# Fitting a minibinder to trans-aconitate 2-methyltransferase

This site on trans-aconitate 2-methyltransferase mixes aromatic and aliphatic surfaces with charged side chains. A binder must cover the greasy parts without burying polar groups that have no partner. All structures and outcomes here came from model predictions, not experiments.

Target sequence: MSWDPSIYLKFDDKRTRPAAELLGRIQTDNPGEVVDLGCGPGNSTALLAARWPHAKITGVDSSQEMLDKAASTDLPATWTLADIATWRAAVPADVLFTNAALQWLGSHQSLFPSLMGEVAPGGILAIQMPRNFDAPSHTLLREAVEETNNSVLISLLRENPVADPDVYHRLLTPHASSIDIWETTYLQVLSGDDAVLAWTSGTALVPFTSALAGTERDRFVNSYRHKLAAAYPQEADGSTLFSFKRIFIVAQKH

Starting binder, 64 residues: MSFWPELSKGLSEEEKEVVEEVEVEMSKFFWSGEPKTEEEIEDIFDFYKKKARKRLKEFRKEKQ

In silico complex, binder last:
């Protein structure tokens, strides 16, 4: 009996489920230094503090506003403002934990080996990233944008920022005594009409709709809506099924 | 196009490039993840707007 997963039920933020599942795969009982890289308002940091109440926990984020929210939580953690792309540990981390923070950074070829450099010998690097960029929600957004022939919108399209799992294995192998990489496809059961459109309206769609106004925005959104409805048909009960894939990496440093 | 029209008015071409780099950073942040509320989206836009202002100020100092 080493780990009680019921702790995660105390956190009502649905965005913490992948962090909890990543944390559950870490086989370290008593780390001294724990870093939450890209901690935001501290939701995943709370999971780390609950798991390792005696660890020195540092939350790192590039947003002072997020760190102010994190500080208001009264968690036993130190909050550090830094650009997570260039961050360096003051003390090598026994656990370096990063949840949904690296997918928007470039240069994973250099970033992942560099992060292993911040991990103490025998320590753990634990990473979760979305890897849903080939799902219809993203491919159809690209199609809808390209059909506009609007150079501004086209300039907002992003390349797939997350590589296949074998790339990360190769990047980490020189530095790791063990590597565990897996993927989880979460079946999201969404409610309401145009549910996938509503989902993406709070994420990938935001830059595009913010760059448009009036009837041009309406036409673009309607084009995308029609594409999504074909790929994600509403079920008889009114729900929409939406698969969302994430990649998980747990590596132990030599 | 500009996410912050009041910030972008009257900028030189070099200054527009500074703001565009920050706009790309913000677009990368939204590309995937869990849905955000309208309030959260506004907070994120304000964060990157402040970042763009800071980088413009730094750029202008270096040009002097």
């Amino acid at each position: 009996m080493s780990w009680d997963p019921s702790i995660y039920l105390k956190f009502d933020d649905k965005r913490t489920r992948p962090a909890a599942e990543l944390l559950g795969r870490i086989q370290t009982d008593n780390p001294g230094e724990v870093v939450d890289l890209g901690c935001g308002p501290g939701n995943s940091t709370a999971l780390l503090a609950a798991r390792w109440p005696h660890a020195k926990i540092t939350g790192v984020d590039s947003s002072q506003e997020m760190l102010d929210k994190a500080a208001s939580t009264d968690l036993p953690a130190t909050w550090t403002l830094a650009d997570i792309a260039t961050w360096r540990a003051a003390v090598p981390a026994d656990v370096l934990f990063t949840n949904a923070a690296l997918q928007w950074l470039g240069s994973h070829q250099s970033l992942f080996p560099s992060l292993m450099g911040e991990v103490a010998p025998g320590g753990i690097l634990a990473i979760q990233m979305p890897r849903n960029f080939d799902a219809p929600s993203h491919t159809l957004l690209r199609e809808a944008v390209e059909e506009t022939n609007n150079s501004v919108l086209i300039s907002l399209l992003r390349e797939n920022p997350v590589a296949d799992p074998d790339v990360y294995h190769r990047l980490l192998t020189p530095h790791a005594s063990s590597i565990d990489i897996w993927e989880t496809t979460y079946l999201q059961v969404l409610s309401g009409d145009d549910a996938v459109l509503a989902w993406t309206s709070g994420t990938a769609l935001v830059p595009f709709t913010s760059a448009l106004a009036g009837t041009e925005r309406d036409r673009f959104v309607n084009s995308y809506r029609h594409k999504l409805a074909a790929a994600y048909p509403q079920e008889a009960d009114g729900s929409t099924l939406f698969s969302f894939k994430r990649i998980f990496i747990v590596a132990q440093k030599h | 196009m500009s996410f912050w029209p009041e910030l972008s008015k009257g900028l030189s071409e070099e200054e527009k490039e500074v703001v565009e780099e920050v706009e790309v950073e913000m677009s990368k942040f939204f590309w995937s993840g869990e849905p955000k509320t309208e309030e959260e989206i506004e907070d994120i836009f304000d964060f990157y707007k402040k970042k763009a202002r800071k980088r413009l100020k730094e750029f202008r100092k270096e040009k002097q």

The starting design served as the current lead until a variant outranked it.

## The central loop and the N-terminus

Under W4Y+S32R+G33D, the predicted interface became far weaker. Binder S32 had rested on target F133, and G33 had grazed target W199, T203 and F244. The variant could not be placed reliably, so no contact explained the loss.

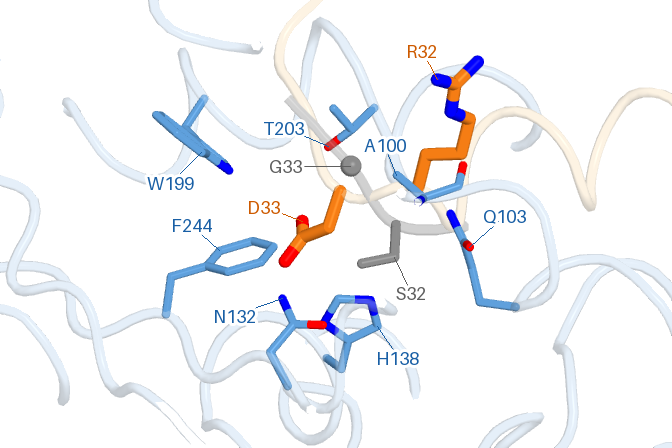
S32R and G33D overlaid on the earlier pose near target H138, W199 and F244, with old side chains gray, new ones orange and target residues blue. In every panel, a dashed line is a polar contact in that particular model; the text counts only contacts that most of the models share.

Following M1A+F3V+I41F+Y48I, the target was predicted to be bound far worse than by the current lead. Binder M1 and F3 had covered a patch including target V152, L156 and A211. Shrinking them may have sacrificed hydrophobic contact, but the variant's position was too uncertain to tell.

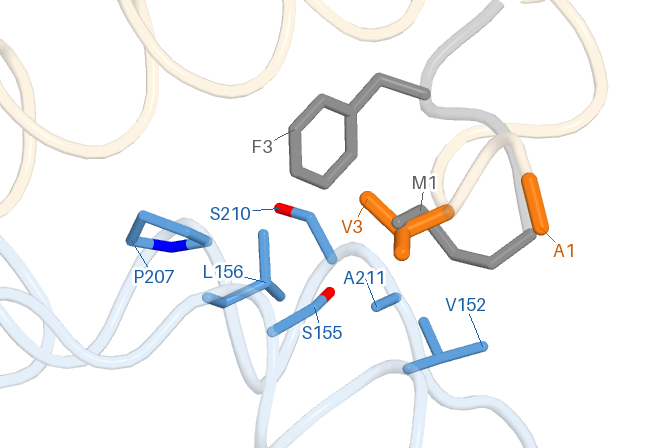
M1A and F3V overlaid on the earlier pose near target V152, L156 and P207.

The binder bearing G33A+E34D+K36R+E40H was expected to stick less well than the current lead. Binder D34 preserved the salt bridge to target R246. However, R36 lost a backbone hydrogen bond to target G202 and approached target R15, where like charges probably repelled.

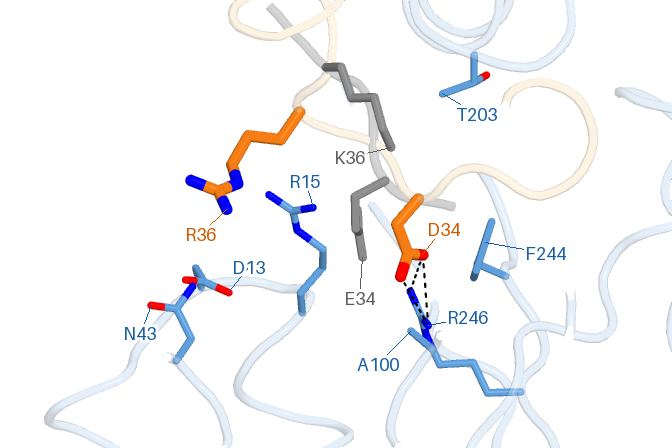
E34D and K36R near target R15, T203 and R246.

## The second helix and the adjoining loop

When E20K+E23L+W31Y was introduced, predicted binding improved, and this variant became the current lead. Neither glutamate had held a steady contact, whereas binder L23 now lay against target L156 and K20 brushed target S155. Binder W31 had nestled among target residues including F133, H138 and L141; Y31 instead met target W104 and R158. The binder also shifted, bringing the backbone of F3 and W4 into hydrogen bonds with target S210. The gain may have owed as much to that reseating as to any one side chain.

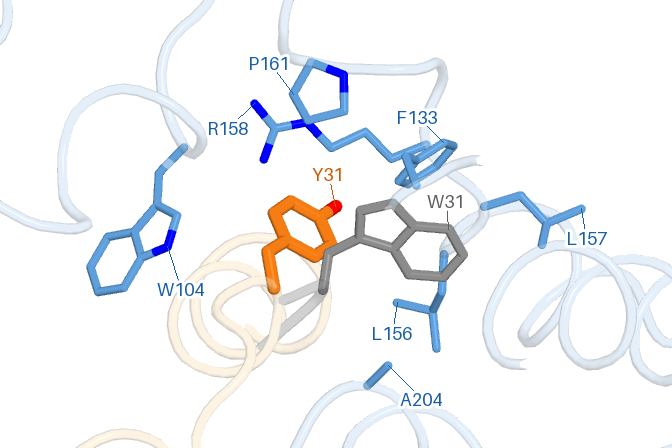
W31Y near target W104, F133 and R158.

For predicted binding, S27R+P35F+I44Y was very harmful. Binder R27 added hydrogen bonds to the backbone of target S155–L157, while F35 kept target W199 and T203 but no longer packed against G202. The contacts hardly explained so large a drop, though removing proline may have loosened the loop.

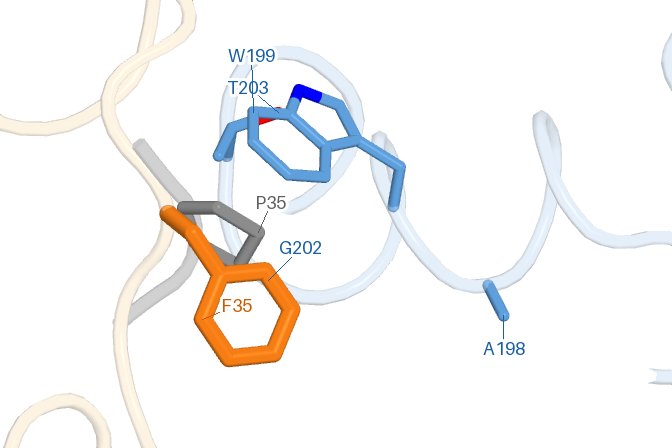
P35F near target W199, G202 and T203.

Under S2W+F30I+E34Q, the modelled interface weakened greatly, and no dependable pose emerged. Binder F30 had covered target T203, V206 and P207, and E34 had paired with target R246. Losing the ring or the charge could have mattered, as could the added bulk at position 2.

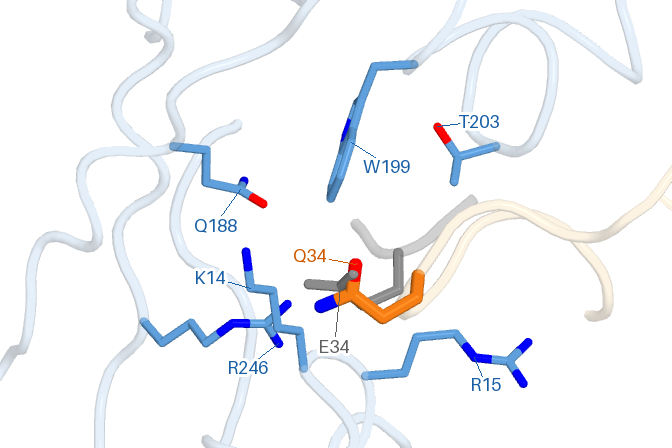
E34Q near target R15, W199 and R246.

Following Y31F+E34K+K36Q+F47M, the target was predicted to be held less well than by the current lead. Binder F31 exchanged packing on target W104 for F133. Binder K34 gave up the salt bridge to target R246 and put a positive charge beside target R15, a plausible penalty.

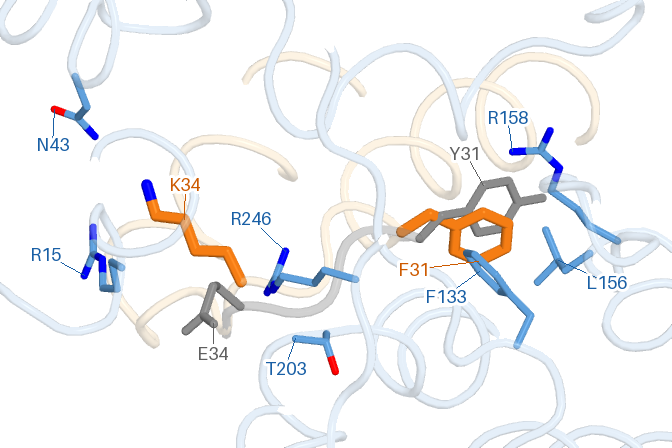
Y31F and E34K near target R15, F133 and R246.

The binder bearing M1Q+E34V+I41T was expected to stick worse than the current lead. Binder V34 still met target R15 but could not pair with target R246, and the smaller, polar T41 only skimmed target V206, which isoleucine had covered. Either loss could have contributed.

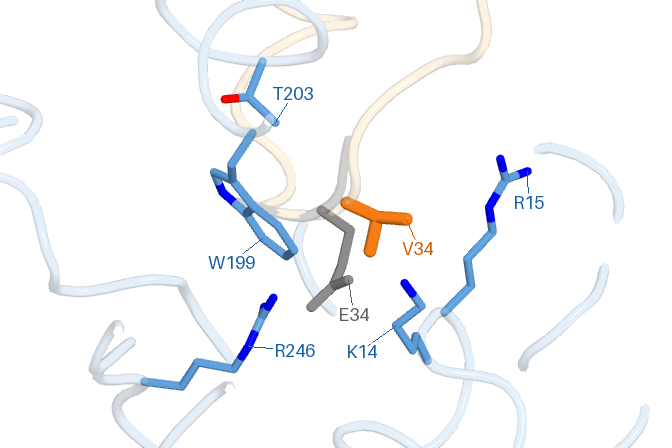
E34V near target R15, W199 and R246.

When Y31W+E34Q+K36T was introduced, predicted binding declined. The restored binder W31 met target R158 without recovering its original pocket, and left target W104. Binder Q34 and T36 made hydrogen bonds to the target backbone, apparently too little to offset losses that included the salt bridge to target R246.

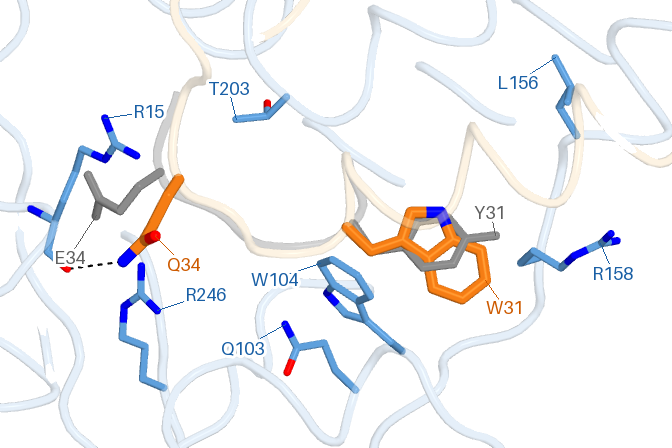
Y31W and E34Q near target R15, W104, R158 and R246.

For modelled binding, L23I+Y31H+E34Q+F47R was severely detrimental. Binder I23 retained target L156, H31 added a hydrogen bond to target R158, and R47 paired with target E65. The clearest loss was again the pairing of binder position 34 with target R246, although the contacts did not explain the size of the drop.

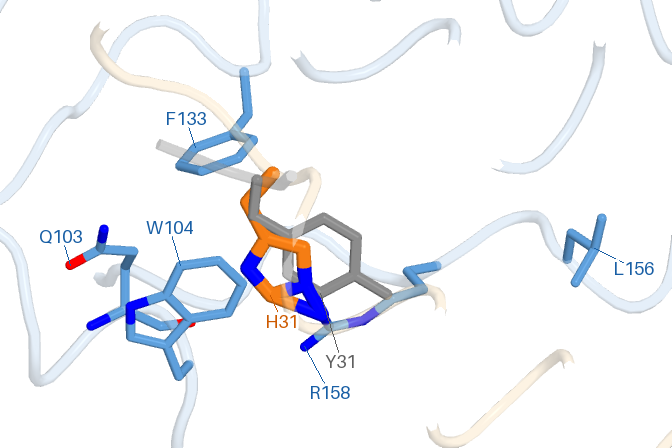
Y31H near target W104, F133 and R158.

## The N-terminal segment and the third helix

Under W4G+P5S+I44Y, the predicted interface became much weaker. Binder W4 had covered target V152 and A211, and P5 had lain along target A211–A213. Glycine kept the backbone hydrogen bond to target S210, but nearly all that packing vanished. Both replacements also added flexibility, which may have unsettled the first helix.

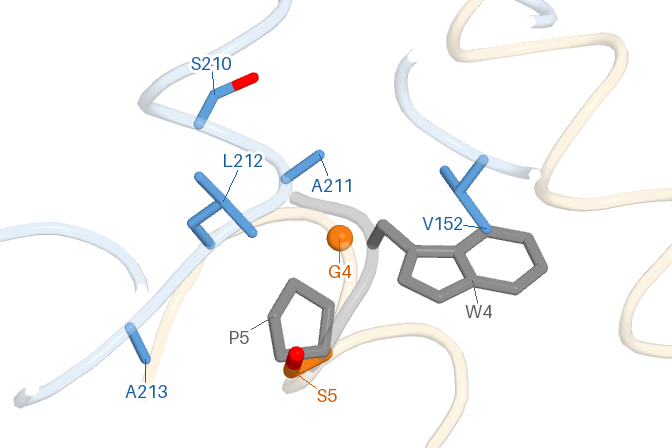
W4G and P5S near target V152 and S210–A213.

Following F3N+E40M+D43Q, the target was expected to be bound less well than by the current lead. Binder N3 lost the backbone hydrogen bond to target S210, and neighboring W4 slipped off target V152 and A211. Removing the third helix's two acids also broke salt bridges to target R15 and K69, so the cost may have been shared.

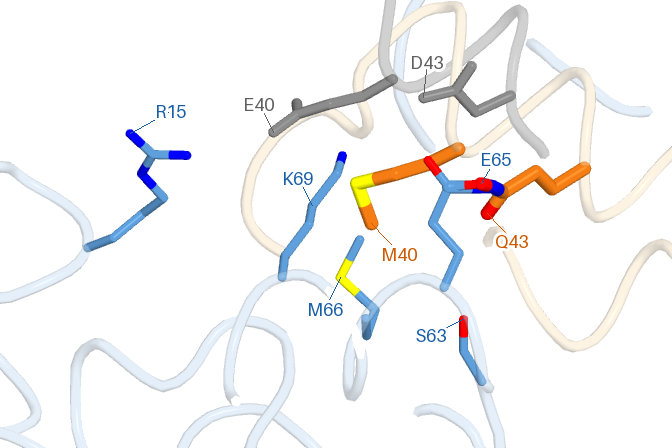
E40M and D43Q near target R15, E65, M66 and K69.

## The loop beside the target's arginines

The binder bearing F3W+G33D+F47K was predicted to stick better, and it became the current lead. Binder W3 kept phenylalanine's contacts with target S210, while K47 had no steady partner. Binder G33 had offered only a backbone hydrogen bond to target W199; D33 packed against target P130 and formed a salt bridge with target R246. That ion pair was the likeliest source of the gain, though it was not tested alone.

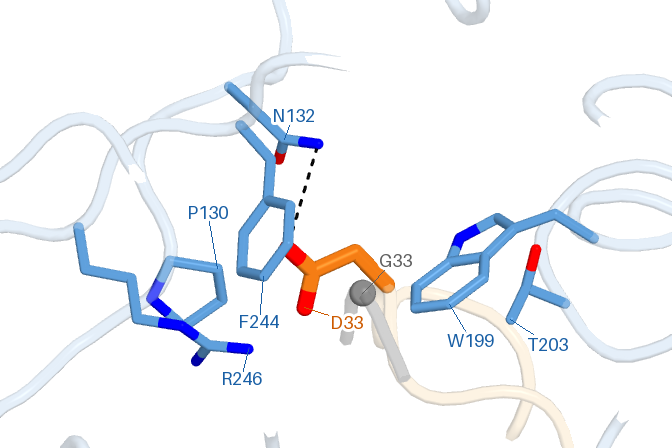
G33D near target P130, F244 and R246.

When W4Y+F29Y+S32R+K36L was introduced, predicted binding improved, making this variant the current lead. Binder Y4, Y29 and L36 preserved their predecessors' contacts. Binder R32 reached target W104, which serine had not, and arginine can lie favorably against an aromatic ring. Elsewhere, binder S2 gained a hydrogen bond to target S210.

W4Y, S32R and G33D, now all carried forward, had fared very poorly together in the starting design. Their effect apparently depended on the surrounding sequence and pose.

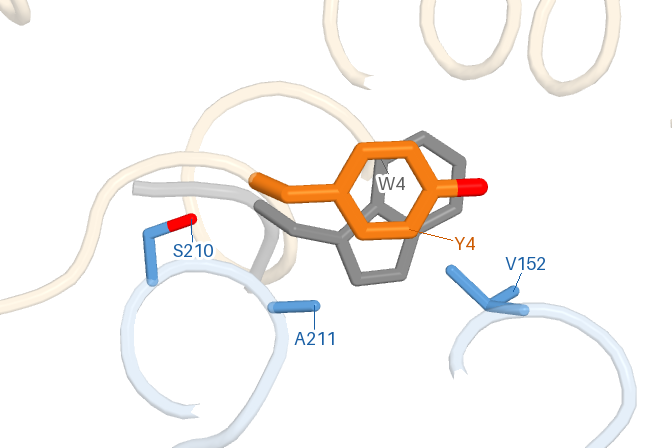
W4Y near target V152, S210 and A211.

For predicted binding, F30Y+D33A+E34V+P35I was very damaging. Binder D33 and E34 had by then been paired with target R246 and R15, respectively, and both salt bridges disappeared. The binder shifted, with Y30 keeping only target V206 and I35 leaving target W199, G202 and T203. The loop had probably lost both its charged anchors and its fit.

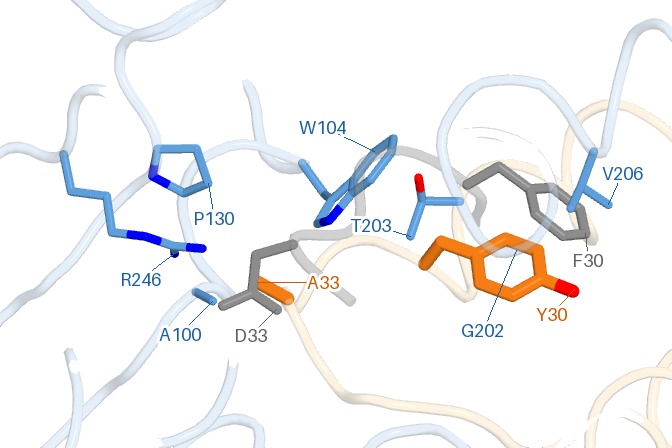
F30Y and D33A near target P130, V206 and R246.

Under L23I+Y31G+P35N, the modelled interface weakened sharply. Binder G31 scarcely reached target W104, where tyrosine had packed and hydrogen-bonded, and N35 made no lasting contact. The pose moved, taking I23 from target L156 to P207. Removing a ring and a proline together may have left the loop poorly supported.

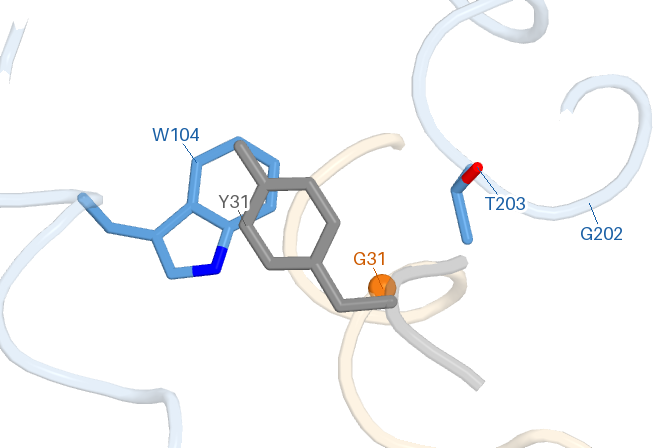
Y31G near target W104, G202 and T203, with the old binder overlaid on the new pose.

## What the target wants from a binder

The best design combined E20K+E23L+W31Y, F3W+G33D+F47K and W4Y+F29Y+S32R+K36L. It ranked far above the start, with a confidently predicted interface.

Final binder: MSWYPELSKGLSEEEKEVVKEVLVEMSKYFYRDEPLTEEEIEDIFDKYKKKARKRLKEFRKEKQ

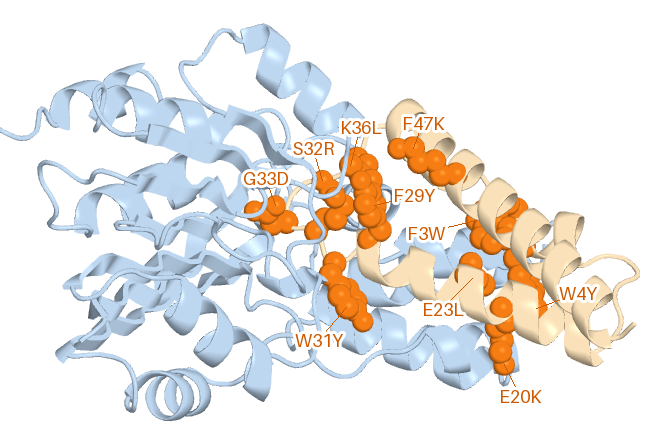
The final complex, with the target pale blue, the binder pale orange and side chains that differ from the start as orange spheres.

Because replacements always came in groups, preferences at single positions remained inferences. In the central loop, the predictions favored acids at binder positions 33 and 34, facing target R246 and R15, followed by P35 against target W199, G202 and T203. Binder position 36 bonded to target G202 through its backbone and accepted leucine. Binder Y29, Y31 and R32 gathered around target W104.

On the hydrophobic surfaces, the predictions favored binder F30, I41 and F45 around target V206, and L23 against target L156. At the N-terminus they favored aromatic residues at binder positions 3 and 4, with backbones bonded to target S210, and P5 along target A211–A213.

The predictions disfavored variants that put positive charge beside target R15, removed the loop's acids, replaced either proline at binder positions 5 and 35, or shrank the aromatic anchors. Extra hydrogen bonds elsewhere did not make up for such losses.